A Minibinder for a Bacterial Mannose-Processing Enzyme

The target was bacterial mannose-1-phosphate guanylyltransferase/mannose-6-phosphate isomerase, possibly a single domain of it. The site lay mostly on its β-strands, where hydrophobic side chains were interspersed with charged ones.

Target sequence: MTSPTSRIDEPEIYTEQRPWGGFERFTWNEQSTVKIIHVAPGQRLSLQRHRHRDELWVALDPGAVFEVAGERIEPEVGRRVMIRAGQTHRMSSSGPAVRVLEIAFGHFDEDDIERLEDSYGRV

The starting minibinder, 66 residues long: GIRFTFDDPKIGKFTVEITVDPETKTETIVVEHIVREPDGSRTLVTNTIIYTKDGPDAKLVRVKLN

Predicted starting complex, target first:
Amino acid sequence: MTSPTSRIDEPEIYTEQRPWGGFERFTWNEQSTVKIIHVAPGQRLSLQRHRHRDELWVALDPGAVFEVAGERIEPEVGRRVMIRAGQTHRMSSSGPAVRVLEIAFGHFDEDDIERLEDSYGRV
Amino acid sequence: GIRFTFDDPKIGKFTVEITVDPETKTETIVVEHIVREPDGSRTLVTNTIIYTKDGPDAKLVRVKLN
Repeated sequence: MTSPTSRIDEPEIYTEQRPWGGFERFTWNEQSTVKIIHVAPGQRLSLQRHRHRDELWVALDPGAVFEVAGERIEPEVGRRVMIRAGQTHRMSSSGPAVRVLEIAFGHFDEDDIERLEDSYGRV
Repeated sequence: GIRFTFDDPKIGKFTVEITVDPETKTETIVVEHIVREPDGSRTLVTNTIIYTKDGPDAKLVRVKLN
């Protein structure tokens, strides 16, 4: 049985699971990359830096913590933070599971990610 | 709901709208991006993302991409 969609070429939703939670990726390497990142209770991502992209983070749930260019931000829901290429950044939870909308601008490439601090052993 | 617009001279204009329907317990996130093309034209890119919040965790239930 074939069900029509509102878009003929709608892409499949990409997901990843990580020790800190995971993400769903909705667009990739078009004009922007749109992801919703899920951070498990009390977990944090690696401290990272990118050379070739800017990112916008939007807090979707209370309890998110953003670290950007050495500044700690505890955003209220709807707070948005721009991360420019070259700035260090990390996302974490102060306790509850949280979601963060991430919109990345420019070319997204895993090789552009520099991990500076990693709470998990990457293998 | 929450609605905001971010307008960046290099990247273009974004509008993000987050609404919750308490009757269906769904959250709808709409991201609209008006992309500035090199030739001066503009392209609209829209993502509609729907979660249920009828439990301890939000669950993705629908996506529409343009």

Nothing here was measured at the bench: every structure and outcome is a prediction. Each mutant was built on the best design so far, the incumbent, and compared with it.

We began on the binder's fifth strand with R62I, which ranked better and became the incumbent. The arginine had made no lasting contact, whereas the isoleucine's backbone hydrogen-bonded to the backbone of target R7. Isoleucine is β-branched and prefers an extended chain, which plausibly helped the strands pair. The binder also shifted, taking its K53 away from the like charge of target R99, so the gain may not have been purely local.

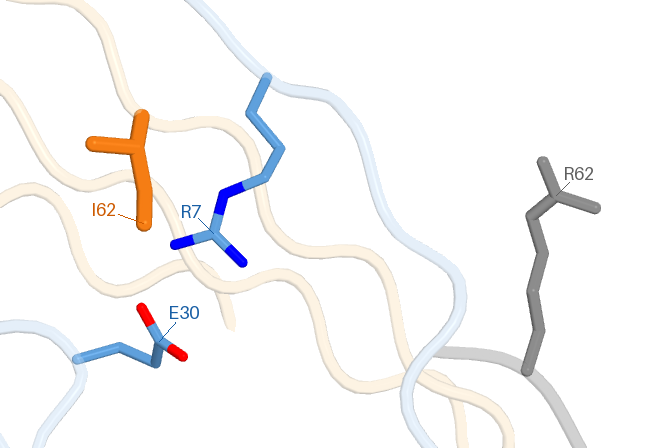
R62I near target R7 and E30, with the old binder laid onto the new pose, the old side chain gray, the new one orange and target residues blue. Dashes in these pictures mark polar contacts in a single prediction; the text counts only contacts that most of the models share.

F6L, on the first strand, left the ranking about where it was and was not kept. The phenylalanine had rested against target L56, R80 and M82, which the leucine only grazed. Apparently the ring's contacts brought little net benefit.

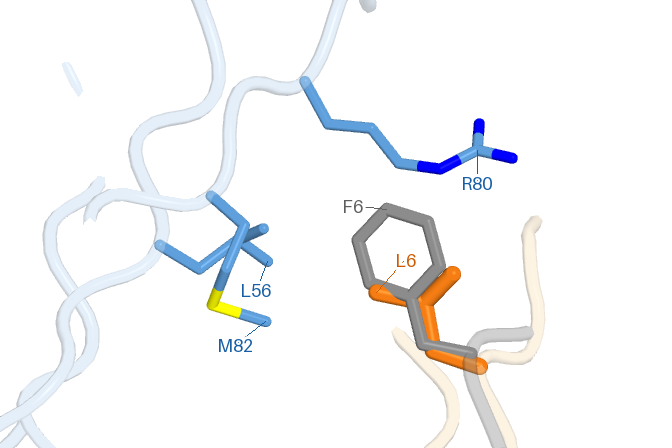
F6L with target L56, R80 and M82.

The calculation strongly disfavored E27Y, on the third strand. The glutamate had formed a salt bridge with target R99, which a neutral tyrosine cannot do. That loss was a likely cause, but the mutant could not be placed reliably on the target, so its contacts remained unknown.

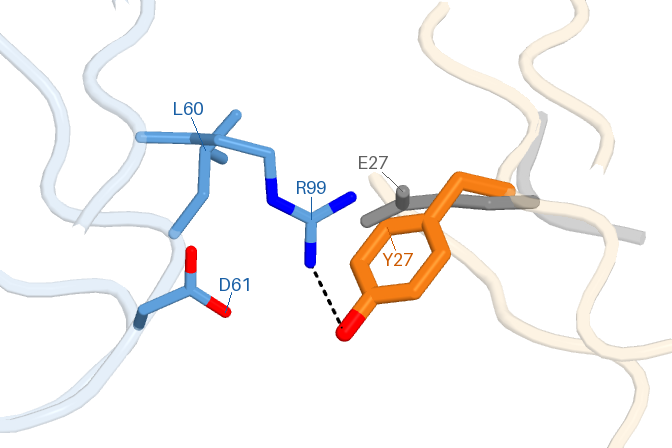
E27Y with target L60, D61 and R99.

L60N, on the binder's fifth strand, ranked worse. The leucine had lain against target T27 while its backbone bonded to that of target D9. The asparagine kept neither contact and merely brushed target E30. Being polar and a poor strand former, it may have weakened both packing and pairing.

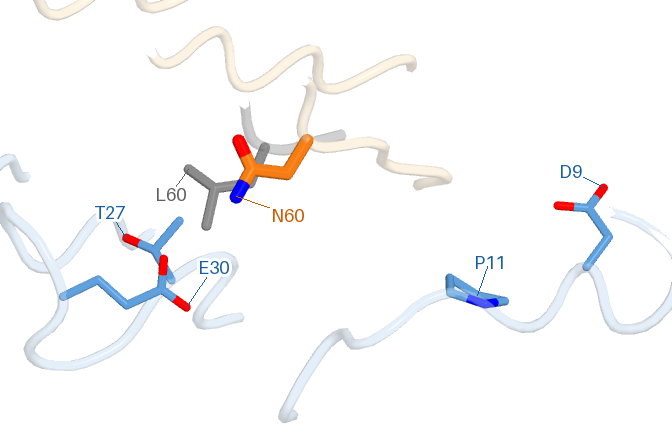
Binder mutation L60N with target D9, P11, T27 and E30.

Next came I62W, which was disfavored. The tryptophan still hydrogen-bonded to the backbone of target R7 and leaned on that residue, but the backbone-to-backbone pairing was gone. The pose moved, and binder F4 and I31's predecessor V31 lost target L56 and I103, respectively. A bulky ring seemed a poor substitute for regular strand geometry.

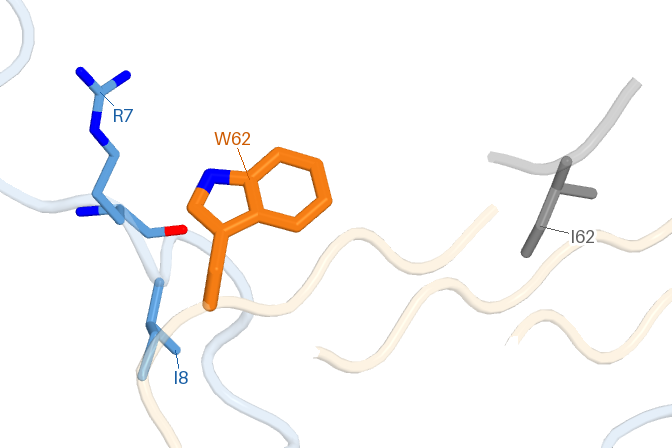
I62W with target R7 and I8, the old binder superimposed on the new pose.

F6I was favored by the calculation and carried forward. In place of the ring's contacts with target L56, R80 and M82, the isoleucine only skimmed L56, while binder N47 gained packing and a hydrogen bond with target T27. Since leucine had made no difference here, smaller size alone was an unlikely explanation. β-branching may have suited the strand.

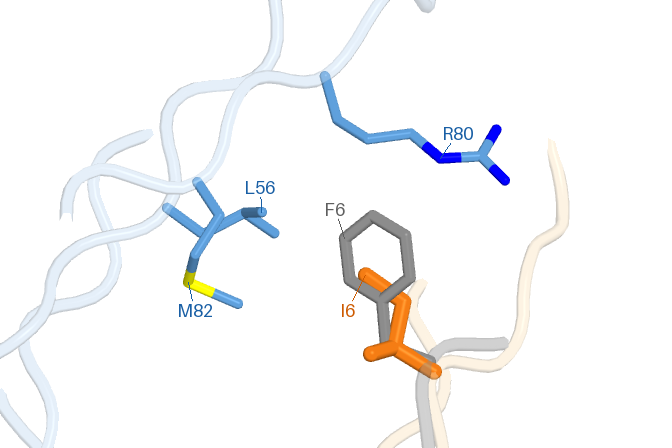
F6I with target L56, R80 and M82.

On the third strand, V35L ranked worse. Both side chains touched target Q31, so the local contact did not explain the result. Elsewhere, binder N47 lost its hydrogen bond to target T27 and its contact with target V34, hinting that the longer side chain disturbed the neighboring strand's fit.

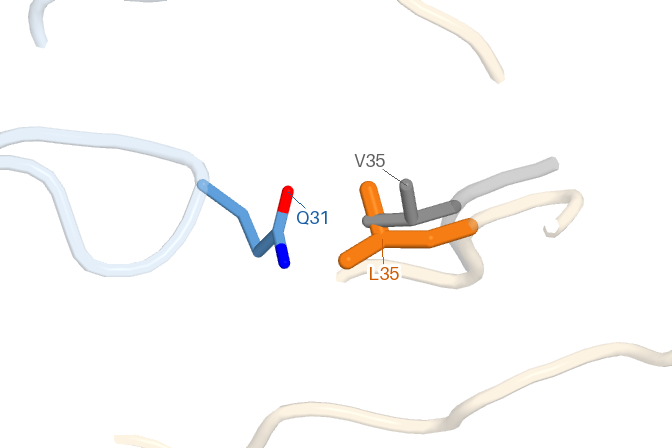
V35L with target Q31.

I62R, a return to the starting residue, ranked far worse. The isoleucine had both paired with target R7 and packed against it, while the arginine found no stable partner. The binder shifted, and its N47 left target T27. This supported the strand-pairing interpretation, although repulsion between the two arginines may also have contributed.

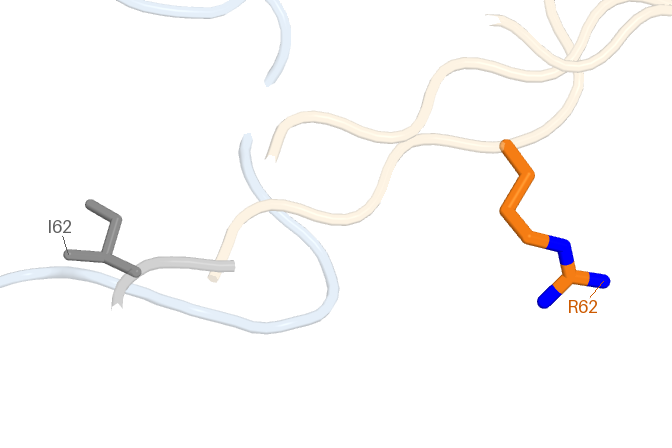
I62R with the old binder laid onto the new pose and no target residue close enough to draw.

N47L, on the fourth strand, was neither favored nor disfavored, so the asparagine stayed. The leucine gave up the hydrogen bond to target T27, kept the packing with target T27 and V34, and reached target F26. Added hydrophobic contact may have offset the lost polar one.

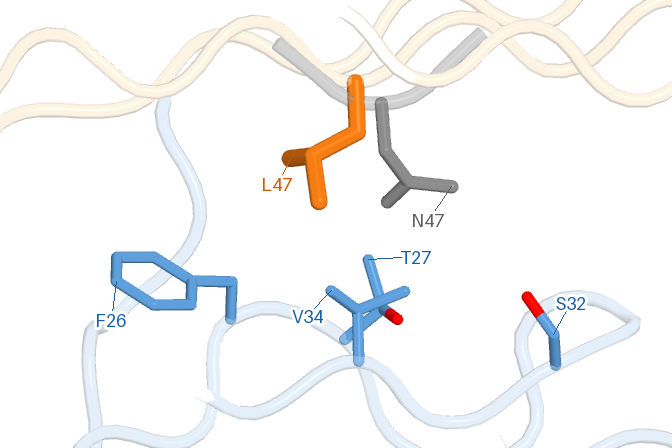
N47L with target F26, T27, S32 and V34.

P56S, on the fifth strand, ranked about level with the incumbent and was set aside. The proline had sat against target I13 and F26, whereas the serine had no consistent contact. The pose shifted, with binder I6 meeting target L56 and binder H33 meeting target Q31, which perhaps compensated.

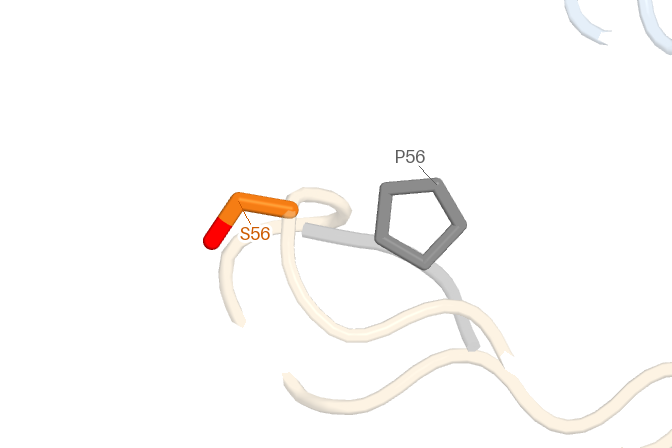
P56S with the old binder superimposed on the new pose and no target residue within drawing range.

Along the same strand, K59R made no real difference, and the lysine remained. Each residue lay against target I8. Both carry a positive charge at the end of a long aliphatic stem, and either stem presumably served.

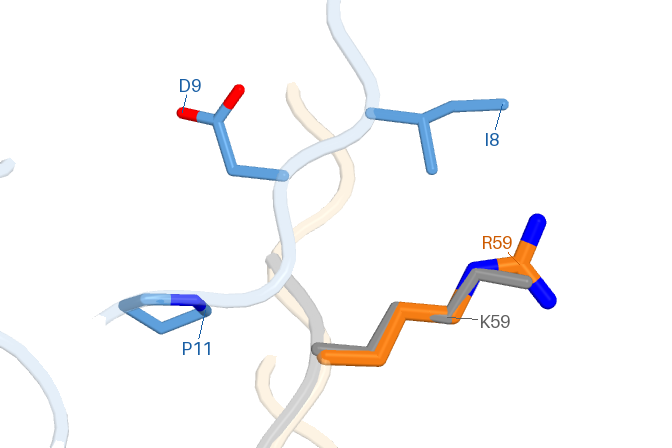
K59R with target I8, D9 and P11.

The loop mutation D8T was disfavored by the calculation. The aspartate had formed a salt bridge with target R84, but the neutral threonine held on to nothing. Nearby, binder K10 lost target D54, and binder F14 traded target L56 and M82 for I103. The charge pair probably helped position this whole stretch.

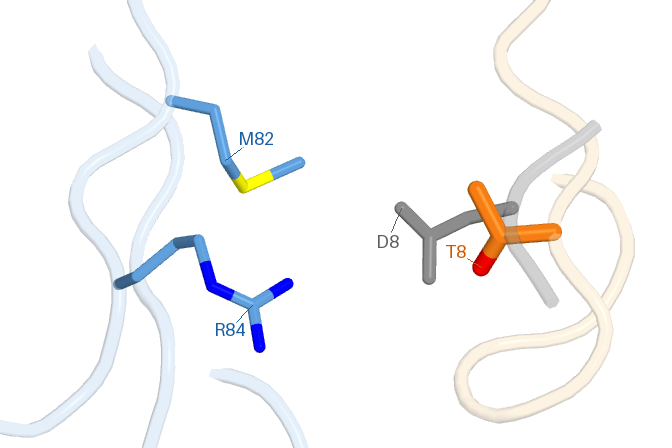
D8T with target M82 and R84.

With A58R, on the fifth strand, the design ranked worse. The arginine kept the alanine's contacts with target P11, I13 and F26 and even added a hydrogen bond to the F26 backbone. However, binder L60 came off target P11, and binder V61 came off target I8. The large side chain may have displaced its neighbors, at a cost the new bond could not repay.

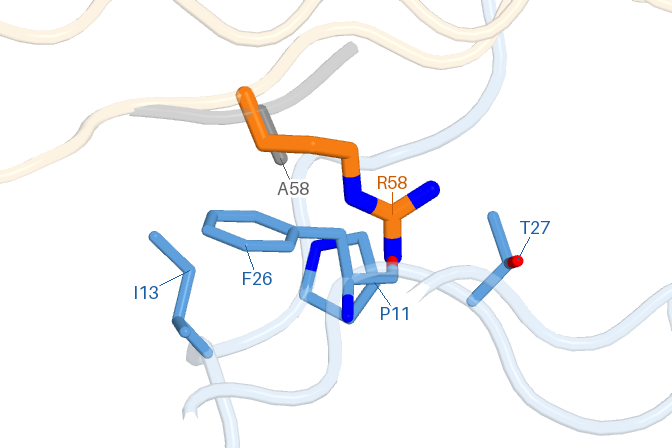
A58R with target P11, I13, F26 and T27.

E27Y, tried now on the incumbent carrying F6I, ranked worse. This time the contacts could be read: the tyrosine lay against target R99, replacing the salt bridge. Touching the arginine seemed to be worth less than balancing its charge.

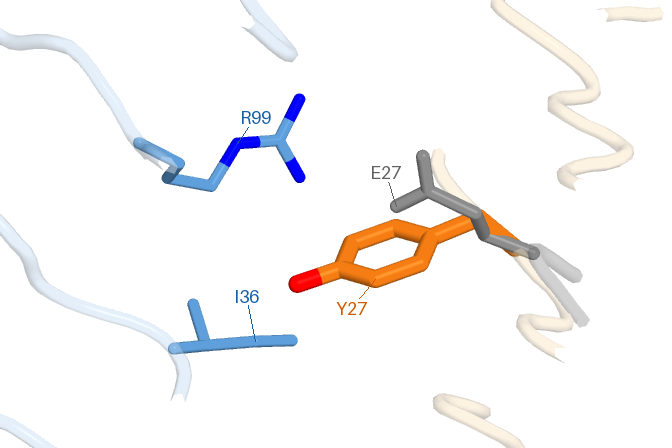
E27Y with target I36 and R99.

E27S, at the same position, was also disfavored. The short serine lost the bridge to target R99 and made no dependable contact in its place. With both a large and a small neutral residue ranking below glutamate, the missing charge was the simplest shared explanation.

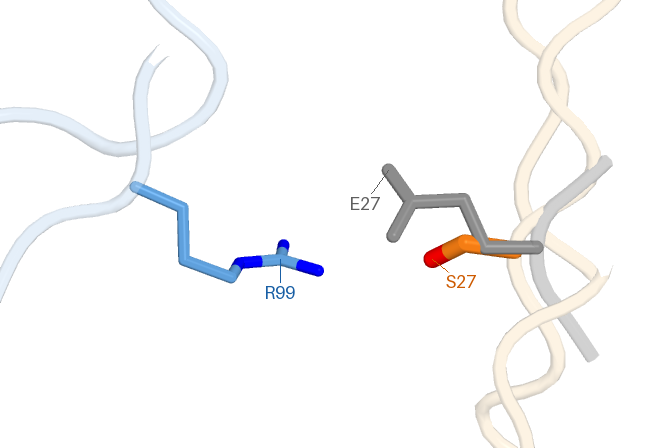
E27S with target R99.

V31I, on the third strand, ranked better and took over as incumbent. The valine had reached only target I103, whereas the isoleucine also met target V34 and L101. One extra carbon probably filled this hydrophobic patch more completely while preserving the β-branching that suits a strand.

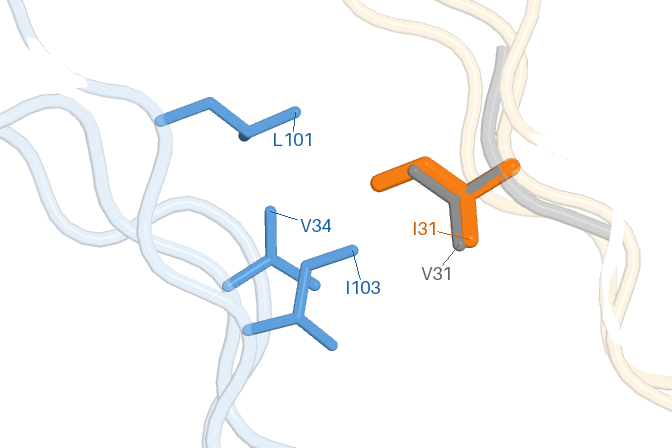
V31I with target V34, L101 and I103.

The calculation was indifferent to V63L, on the fifth strand, so the valine was retained. Both residues made only glancing contact with target T5 and S6, whose small polar side chains presumably offered a larger hydrophobic group little to pack against.

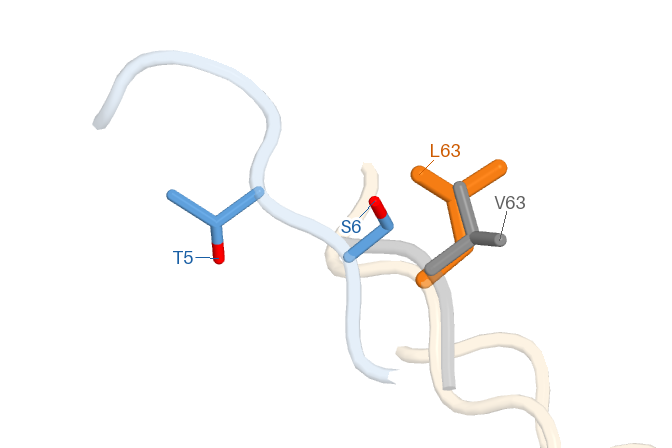
V63L with target T5 and S6.

Y51L, on the fourth strand, was favored and entered the incumbent. The tyrosine had hydrogen-bonded to target E24 and touched target E24, F26 and I36, while the leucine kept only I36. The contacts alone did not explain the gain. Possibly the compact side chain fitted more easily, and the hydrogen bond had offered little over bonding to water.

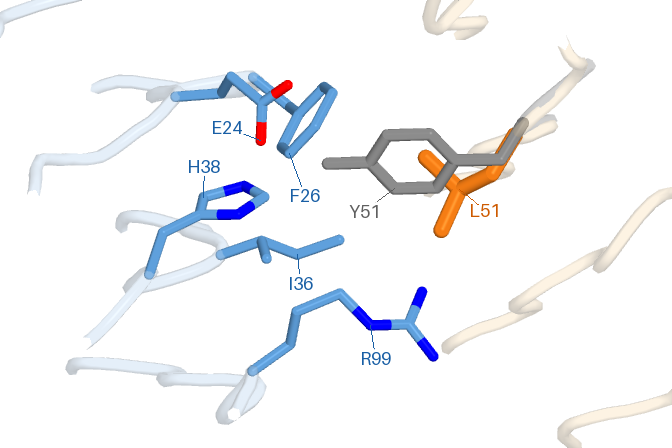
Y51L with target E24, F26, I36, H38 and R99.

On the first strand, F4R ranked worse. The phenylalanine had nestled against target L56, V58 and R80. The arginine lost the hydrophobic partners and kept only R80, placing positive charge beside positive charge. Lost packing and repulsion probably both counted against it.

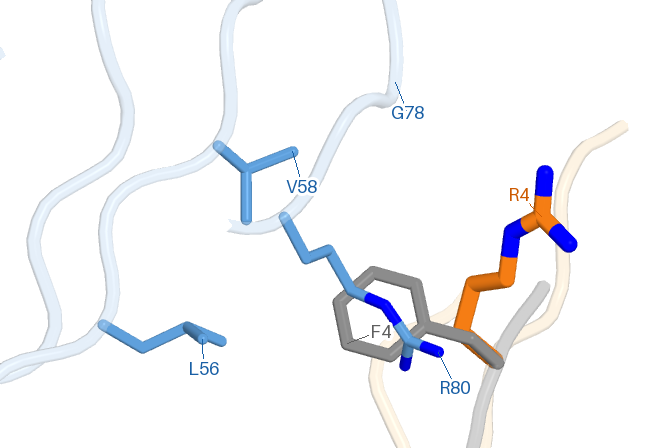
F4R with target L56, V58, G78 and R80.

The best design overall was therefore F6I+V31I+Y51L+R62I. It ranked far better than the start, and its interface was predicted with confidence.

Its sequence: GIRFTIDDPKIGKFTVEITVDPETKTETIVIEHIVREPDGSRTLVTNTIILTKDGPDAKLVIVKLN

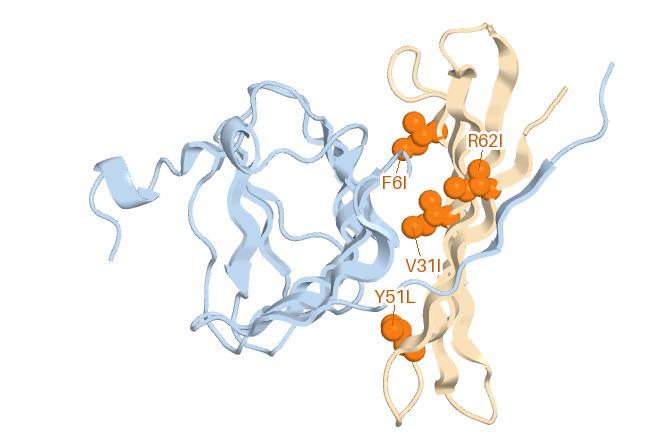
The whole final complex, with the target pale blue, the binder pale orange and the side chains that differ from the start as orange spheres.

So what did this target want from a binder? The predictions favored, first, a strand paired with the target's N-terminal segment, with the backbones of binder L60, I62 and K64 bonded to those of target D9, R7 and T5. Position 62 did best with isoleucine, ahead of tryptophan and arginine. Leucine was preferred to asparagine at 60, and a small alanine to arginine at 58.

They also favored well-fitted hydrophobic side chains across the target's strands: phenylalanine at binder position 4 against target L56 and V58, isoleucine at 31 against target V34, L101 and I103, and leucine at 51 against target I36. β-branched residues came out ahead of leucine at binder positions 6 and 35, while 47, 56, 59 and 63 tolerated the substitutions tried.

Finally, the predictions favored acidic residues at binder positions 8 and 27, facing target R84 and R99. The changes they argued against were neutralizing those acids, bringing a positive charge up to target R80, and adding bulk that gained a local contact while unseating others.